Nanobody variants against a DUF721 domain-containing protein

The binder covers a largely helical surface of a DUF721 domain-containing protein from Bacteroidales, where aliphatic side chains lie among polar and charged ones. It is a nanobody of 119 residues. All structures and binding effects here are computed and still need experimental testing.

Target sequence: MKRTEAKNVGQIINDLLKKENLDVALDEHRASALWPQIVGDGINRYTISRSVTGGVMTVRLSSASLANELMLIRASIIQRINEALGREIIHEIIFK

Starting binder: QVQLVETGGGLVQPGGSLRLSCAASGFTMKTWDMGWARQVPGKGLEWVSRIDTNGNTDYQDSVKGRFTISRDNAKSTVYLQMNSLKPEDTAVYYCAKFLFDYDDEGALWGQGTQVTVSS

Predicted structure:
């Protein structure tokens, strides 16, 4: 006996949630990938790692003084990343 | 203490040359775009030149071919070589540190140095 897979309402809702989560995860990956373009080669050379989760970008830098300087322009960096994405993905940057 | 200190201004005749220097301290200059702006008498502040971290340069049209910006990251110093000076180049010249725009919250300006081009 062959079973045709039919989706109930719960499965349709879960499928929509999975798609939305994948779209967010893709946008967050794209946001992380934009860092070198946004801040340029000079600053990027000091970037150890970067990741985005829950709209928060975490950037680890090899220079504490550079991190302190970049804190002064967090709003501008966030704006430039979101403009390049075409939507508001990042709302906070943390430097470690 | 983060500082930019401009030197090398003065009085010069039309057609003359000056070299401005900007000594940077308190930050890692090589990670930042640097530039020059000027306050012309009777006008607002206007940009003159910029140099990025890779050494790429850009100039206001009125100074192209006459002015050359350069940077020596080892000495934490930015230079502006000004040749074929004209009376309209008379201004207070400011060194700047920035990332995106001269108006960024993290942008830093020097105290300025006076350049006067007069007969």
């Amino acid at each position: 006996m062959k079973r045709t897979e039919a989706k109930n309402v719960g499965q349709i809702i879960n499928d929509l949630l999975k798609k939305e989560n994948l779209d967010v995860a893709l946008d967050e990956h794209r946001a992380s990938a934009l860092w070198p373009q946004i801040v340029g080669d000079g600053i990027n050379r000091y970037t150890i790692s970067r990741s985005v989760t829950g709209g928060v970008m975490t950037v680890r830098l090899s220079s504490a003084s550079l991190a302190n300087e970049l804190m002064l322009i967090r709003a501008s960096i966030i704006q430039r990343i979101n403009e390049a994405l075409g939507r508001e993905i990042i709302h906070e940057i943390i430097f470690k | 203490q983060v500082q930019l200190v401009e030197t090398g201004g003065g009085l010069v005749q039309p057609g003359g040359s000056l070299r401005l220097s900007c000594a940077a301290s308190g930050f890692t200059m090589k990670t930042w775009d640097m530039g020059w702006a000027r306050q012309v008498p009777g006008k607002g502040l206007e940009w003159v030149s910029r140099i990025d971290t890779n050494g790429n340069t850009d100039y206001q049209d009125s100074v192209k071919g006459r002015f050359t910006i350069s940077r020596d990251n080892a000495k934490s110093t930015v230079y502006l070589q000004m040749n074929s000076l004209k009376p309209e180049d008379t201004a207070v010249y400011y060194c700047a540190k920035f990332l995106f725009d001269y108006d960024d919250e993290g942008a830093l300006w020097g105290q300025g140095t006076q350049v006067t081009v007069s007969s």

Numbering runs sequentially along each chain and follows no antibody scheme. At the start, the binder's CDR1 lies against target Gly42, Tyr46, Leu66 and Glu69, CDR2 meets target Asp41 and Gly42, and CDR3 covers a nonpolar patch that includes target Ile38, Ile73 and Ile77. Each variant is compared with the reference, the best design so far, which is initially the starting binder.

Where tyrosine in place of Trp32 is combined with aspartate in place of Asn54, this binder's predicted affinity slips. In the reference, Trp32 of CDR1 rests against target Leu66 and hydrogen bonds to Glu69, while Asn54 of CDR2 hydrogen bonds to target Asp41. The variant cannot be placed reliably on the target, and neither edit can be blamed alone.

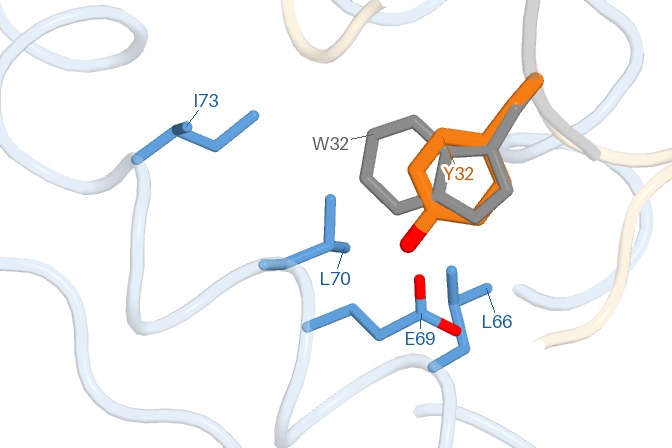
Tyrosine (orange) in place of Trp32 (gray), overlaid on the reference pose, with target Leu66, Glu69, Leu70 and Ile73 in blue. Dashes in these pictures mark polar contacts in a single prediction; some don't hold up in repeat predictions, and the text doesn't count them.

All told, the variant with serine in place of Asp103 is predicted to bind more weakly. This CDR3 aspartate has no stable contact with the target, and the variant's binding geometry is uncertain, so the contacts do not explain the loss.

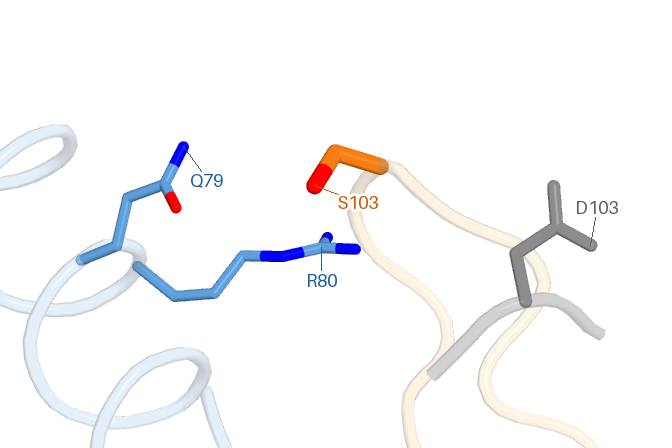
Serine in place of Asp103, overlaid on the reference pose near target Gln79 and Arg80.

Swapping in alanine in place of Phe100 is expected to leave a weaker binder. The CDR3 phenyl ring lies against target Ile38, Ser76, Ile77 and Arg80. A methyl group probably cannot cover that largely nonpolar surface, though there is no dependable structure of the variant to confirm it.

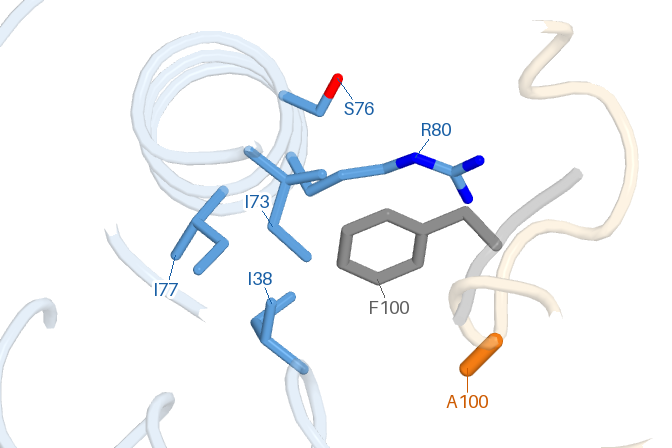
Alanine in place of Phe100, overlaid on the reference pose with target Ile38, Ile73, Ser76, Ile77 and Arg80.

In terms of predicted binding, leucine in place of Gly106 is a step backward. This CDR3 glycine only grazes target Leu72 and Ile73. Leucine might seem suited to such neighbours, but the variant finds no clear pose, perhaps because space is short or the loop needs glycine's flexibility.

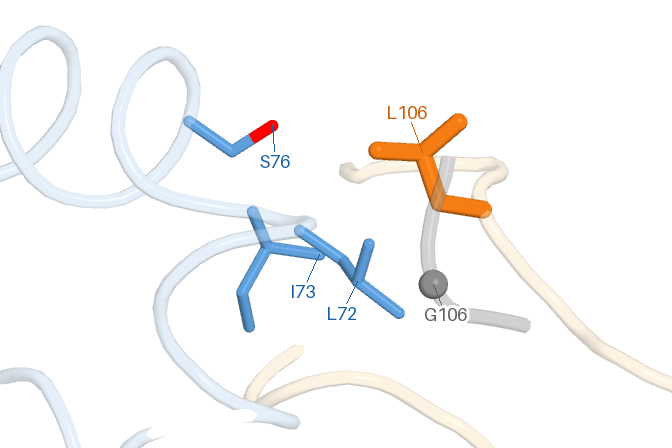
Leucine in place of Gly106, overlaid on the reference pose beside target Leu72, Ile73 and Ser76.

Consider aspartate in place of Asn54 on its own, which worsens modelled binding. The amide that hydrogen bonds to target Asp41 becomes a carboxylate. In the starting pose this would bring like charges together, a plausible cause, although the variant's own placement is unresolved.

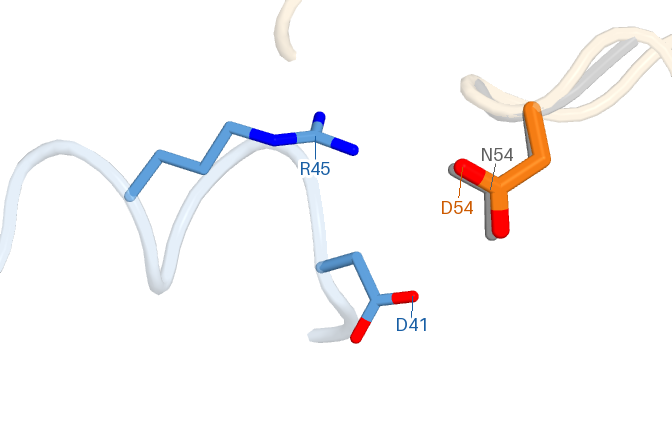
Aspartate in place of Asn54, overlaid on the reference pose with target Asp41 and Arg45.

Phenylalanine in place of Thr31 leaves the nanobody a stronger predicted binder, and this variant becomes the reference. The CDR1 threonine touches target Gly42 and Tyr46, whereas the ring reaches Tyr46, Leu66 and Glu69, probably burying more nonpolar surface. The pose also shifts. Binder Thr28 now hydrogen bonds to target Glu69 through backbone and side chain, binder Trp32 trades its packing against target Leu66 and Glu69 for Ile43, and binder Lys97 loses its salt bridge to Glu69. The gain may owe something to this rearrangement as well as to the ring.

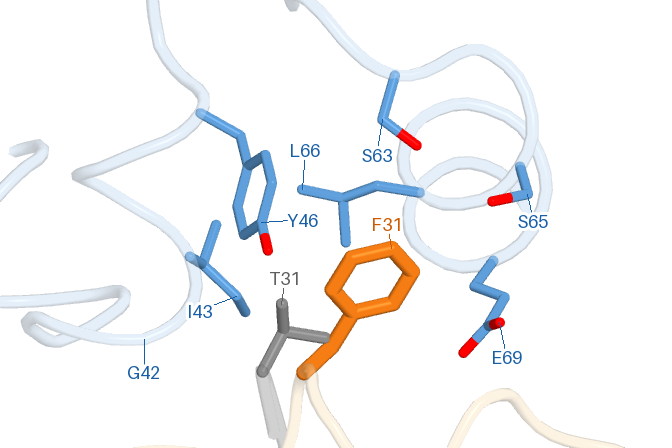
Phenylalanine in place of Thr31, among target residues including Gly42, Tyr46, Leu66 and Glu69.

Where arginine is put in place of Lys30, computed affinity is preserved. The CDR1 lysine only brushes target Tyr46, while arginine hydrogen bonds to it. Such a bond may be worth little more than the bonds to water it replaces, and the reference keeps lysine.

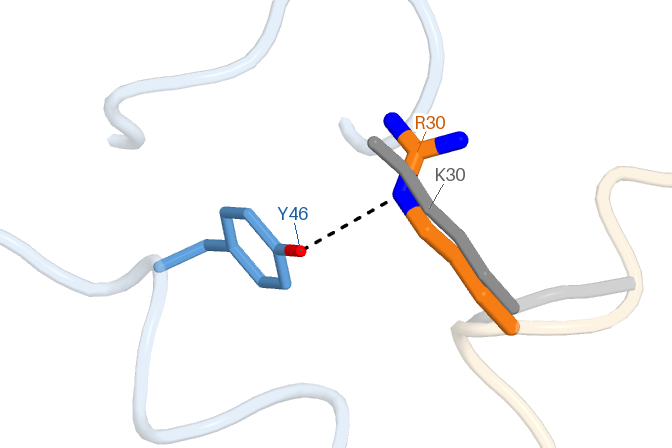
Arginine in place of Lys30, beside target Tyr46.

Overall, the variant with tyrosine in place of Phe31 is predicted to bind no differently. The ring still meets target Tyr46, Leu66 and Glu69, and its hydroxyl adds hydrogen bonds to target Ser63 and Ser65. The shared aromatic ring appears to be what matters, and Phe31 stays.

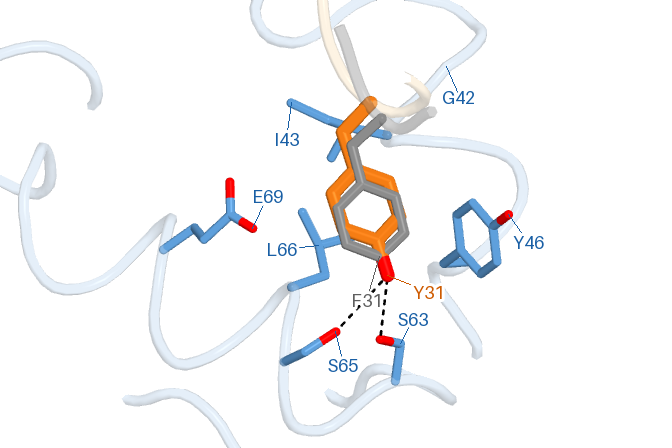
Tyrosine in place of Phe31, among target residues including Tyr46, Ser63, Ser65, Leu66 and Glu69.

Swapping in aspartate in place of Asn54 together with serine in place of Asp103 is expected to give a stronger binder, and both edits are carried forward. In the shifted pose, binder Asn54 hydrogen bonds to target Arg45, and aspartate turns that into a salt bridge. Ser103 gives up the salt bridge that Asp103 now makes with target Arg80, while binder Phe100 gains contact with target Ile43. Each edit alone is unfavorable in the starting binder, so the new pose has probably changed their worth, but their shares in this gain cannot be separated.

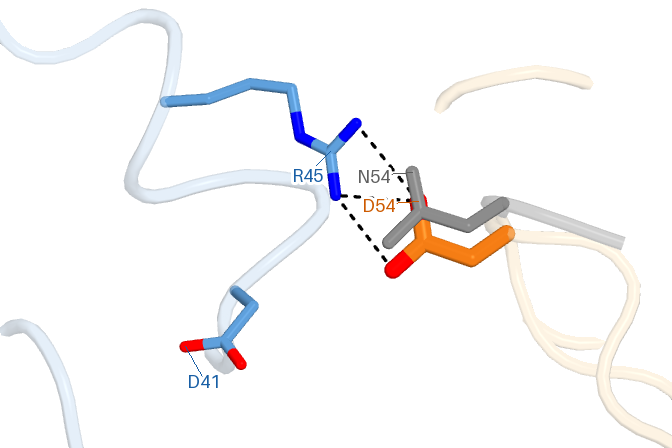
Aspartate in place of Asn54, with target Asp41 and Arg45.

For modelled binding, tyrosine in place of Trp32 is a large step backward from the reference. Tryptophan lies against target Ile43, Leu70 and Ile73 and hydrogen bonds to Glu69. Tyrosine keeps that bond and the Ile43 contact but loses Leu70 and Ile73, suggesting that the broader indole is needed to fill this nonpolar site.

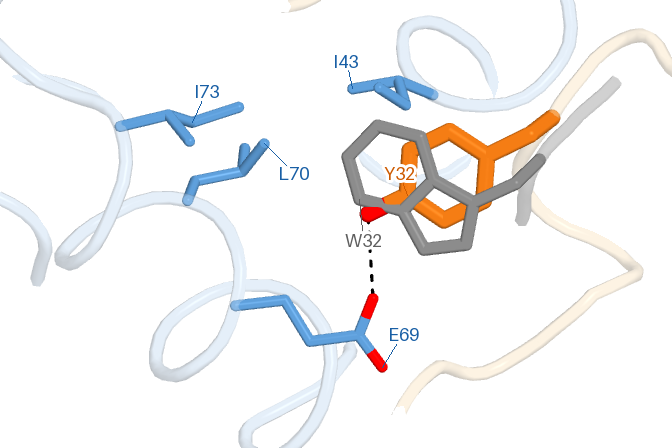
Tyrosine in place of Trp32, with target Ile43, Glu69, Leu70 and Ile73.

Consider arginine in place of Trp32 with serine in place of Leu99, a pairing that sharply worsens predicted binding. In the reference, Trp32 and the CDR3 leucine both touch target Ile73. A charged side chain and a small polar one presumably suit that hydrophobic surface poorly, but no trustworthy pose emerges and neither edit is isolated.

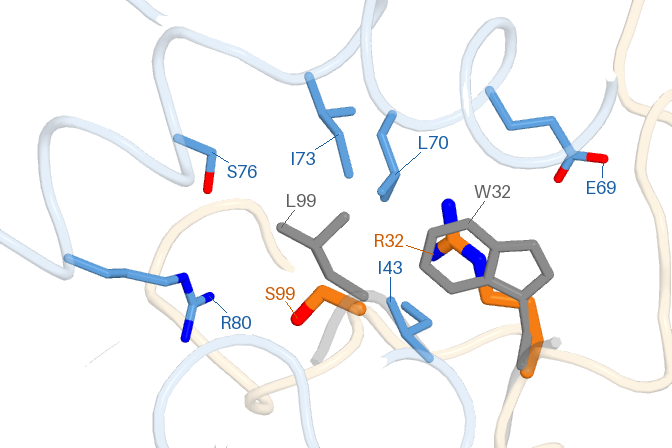
Arginine in place of Trp32 and serine in place of Leu99, overlaid on the reference pose with target residues including Ile43, Glu69, Leu70 and Ile73.

Proline in place of Asp101 makes the nanobody a far stronger predicted binder and is carried into the reference. The CDR3 aspartate forms a salt bridge with target Arg80, whereas proline settles against target Val39 and Gly40. Binder Glu105 takes over the pairing with Arg80, and binder Phe100 leaves target Val39 and Ile43 and gains Ser76. Proline likely helps by adding nonpolar contact while the arginine still has a partner, and it may also stiffen the loop in a useful shape.

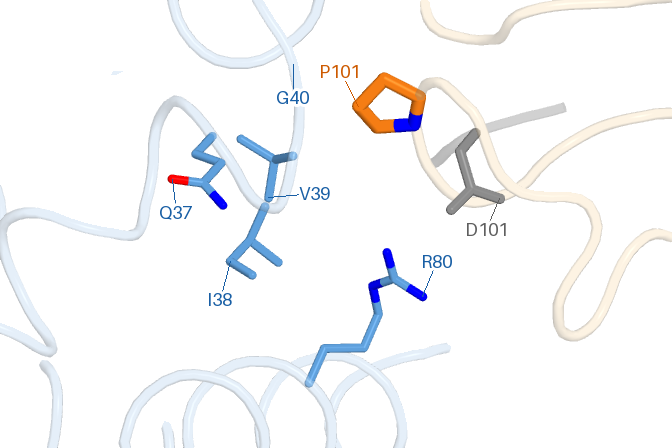
Proline in place of Asp101, with target Gln37, Ile38, Val39, Gly40 and Arg80.

Where tyrosine stands in place of Trp32 in this new reference, predicted affinity falls steeply. Tyrosine hydrogen bonds to target Glu69 and leans against it, but loses tryptophan's contacts with target Ile43 and Ile73. Binder Asp54 also comes close to the like charge of target Asp41. New hydrogen bonds, from binder Lys30 to target Tyr46 and from binder Thr53 to the backbone of target Gly42, evidently do not compensate.

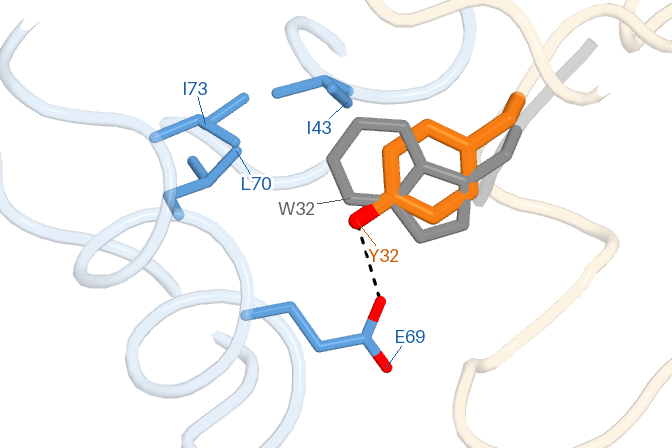
Tyrosine in place of Trp32, beside target Ile43, Glu69, Leu70 and Ile73.

All told, the variant with tryptophan in place of Phe100 is computed to bind about as well as the reference. The indole keeps contact with target Ile73, Ser76, Ile77 and Arg80 but not Ile38. This patch seems to accept a larger ring without rewarding it, and phenylalanine is retained.

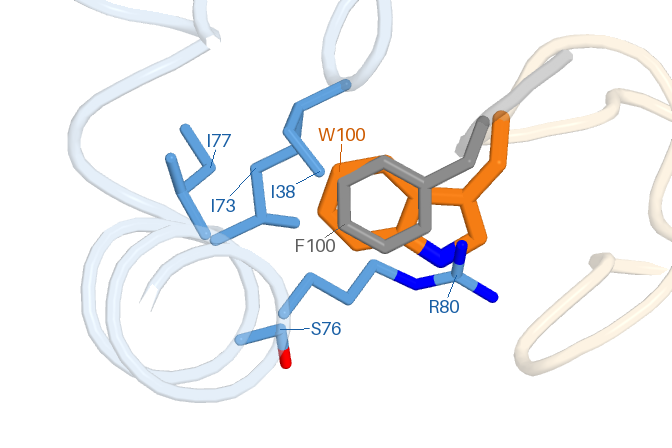
Tryptophan in place of Phe100, with target Ile38, Ile73, Ser76, Ile77 and Arg80.

Swapping in serine in place of Thr28 and tyrosine in place of Phe100 is expected to leave an equally good binder. Serine preserves the backbone and side-chain hydrogen bonds to target Glu69, so threonine's methyl group looks dispensable. Tyrosine covers much the same patch as phenylalanine, losing target Ile73 while hydrogen bonding to Ser76 and the backbone of Ile77. Neither edit is kept.

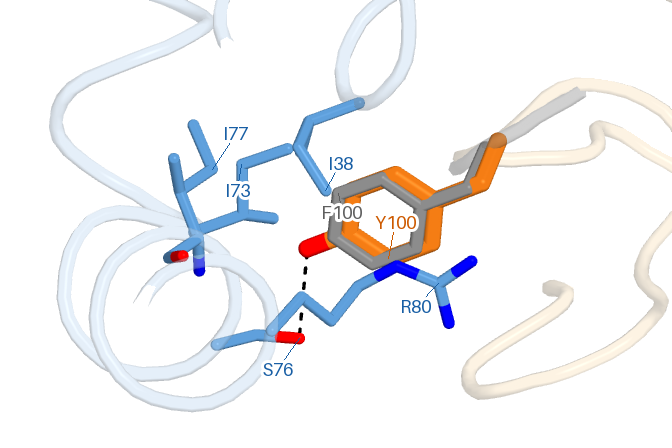
Tyrosine in place of Phe100, with target Ile38, Ile73, Ser76, Ile77 and Arg80.

In terms of predicted binding, tyrosine in place of Trp32 with glycine in place of Asp54 is a major setback. Tyrosine again holds target Glu69 but loses Ile43 and Ile73, and glycine removes the salt bridge to target Arg45. Contacts gained by binder Lys30, Phe31 and Thr53 do not make up the difference. Given its effect alone, the tyrosine could account for the drop.

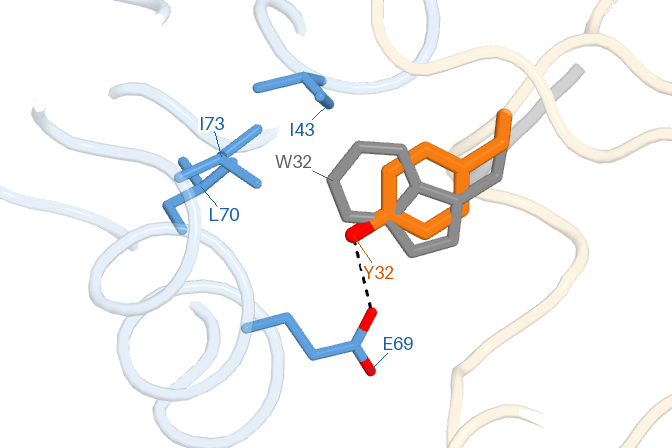
Tyrosine in place of Trp32, near target Ile43, Glu69, Leu70 and Ile73.

Consider valine in place of Phe31 with tyrosine in place of Trp32, which together greatly worsen modelled binding. Valine touches target Gly42, Ile43 and Tyr46 but lacks the ring's contact with Leu66, and tyrosine retains only the bond to target Glu69. Binder Lys30 and Ser103 gain hydrogen bonds, while binder Asp54 again nears target Asp41. Since tyrosine is so damaging alone, the cost of valine is unclear.

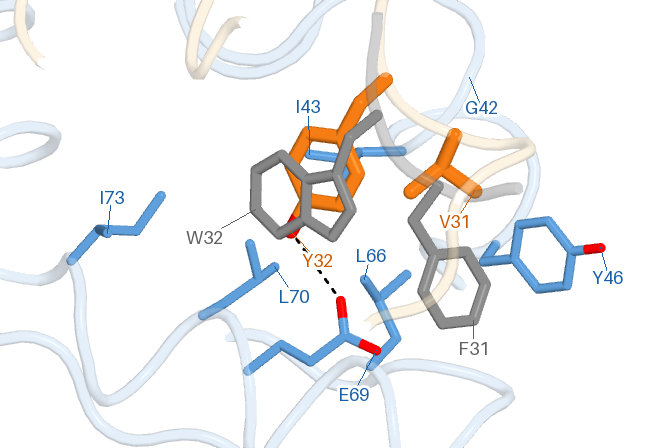
Valine in place of Phe31 and tyrosine in place of Trp32, among target residues including Ile43, Tyr46, Leu66, Glu69 and Ile73.

Glycine in place of Asp54 with threonine in place of Ser103 leaves an equally good predicted binder, and the reference stands. The salt bridge to target Arg45 disappears, threonine skims target Arg80 just as serine does, and binder Glu105 approaches the like charge of target Glu83. Unless threonine offsets a loss, the Arg45 bridge seems to contribute little in this design.

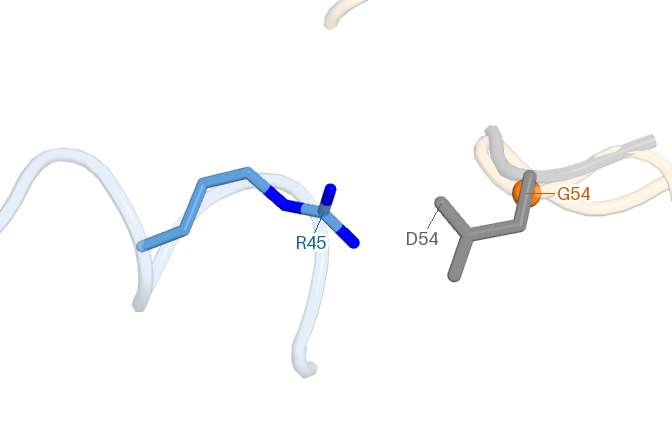
Glycine in place of Asp54, beside target Arg45.

The best design overall carries Phe31, Asp54, Pro101 and Ser103. It is predicted to bind far better than the starting binder, and its interface is modelled with confidence.

Final binder: QVQLVETGGGLVQPGGSLRLSCAASGFTMKFWDMGWARQVPGKGLEWVSRIDTDGNTDYQDSVKGRFTISRDNAKSTVYLQMNSLKPEDTAVYYCAKFLFPYSDEGALWGQGTQVTVSS

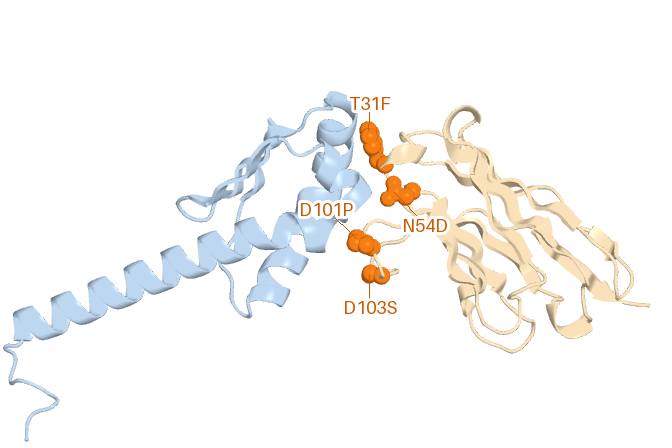
The whole final complex, with the target in pale blue, the binder in pale orange and the side chains that differ from the start as orange spheres.

The predictions favor a binder that covers this target's nonpolar surface with rings. In CDR1 they call for phenylalanine or tyrosine at position 31, against target Tyr46 and Leu66, and tryptophan at 32, spanning target Ile43 and Ile73 while bonding to Glu69. In CDR3 they favor an aromatic residue at 100, over target Ser76, Ile77 and Arg80, and proline at 101, against target Val39 and Gly40, with binder Leu99 retained against target Ile73.

Around this core, the favored design offers target Glu69 a hydroxyl from position 28 and pairs binder Glu105 with target Arg80. Aspartate at 54 suits a pose that faces it toward target Arg45 and away from Asp41, though it appears replaceable. The predictions argue against tyrosine at 32, arginine at 32 combined with serine at 99, and, at least in the starting binder, alanine at 100 or leucine at 106. Extra hydrogen bonds from positions 30, 31 and 100 bring no clear predicted gain, so hydrophobic packing should not be traded for them.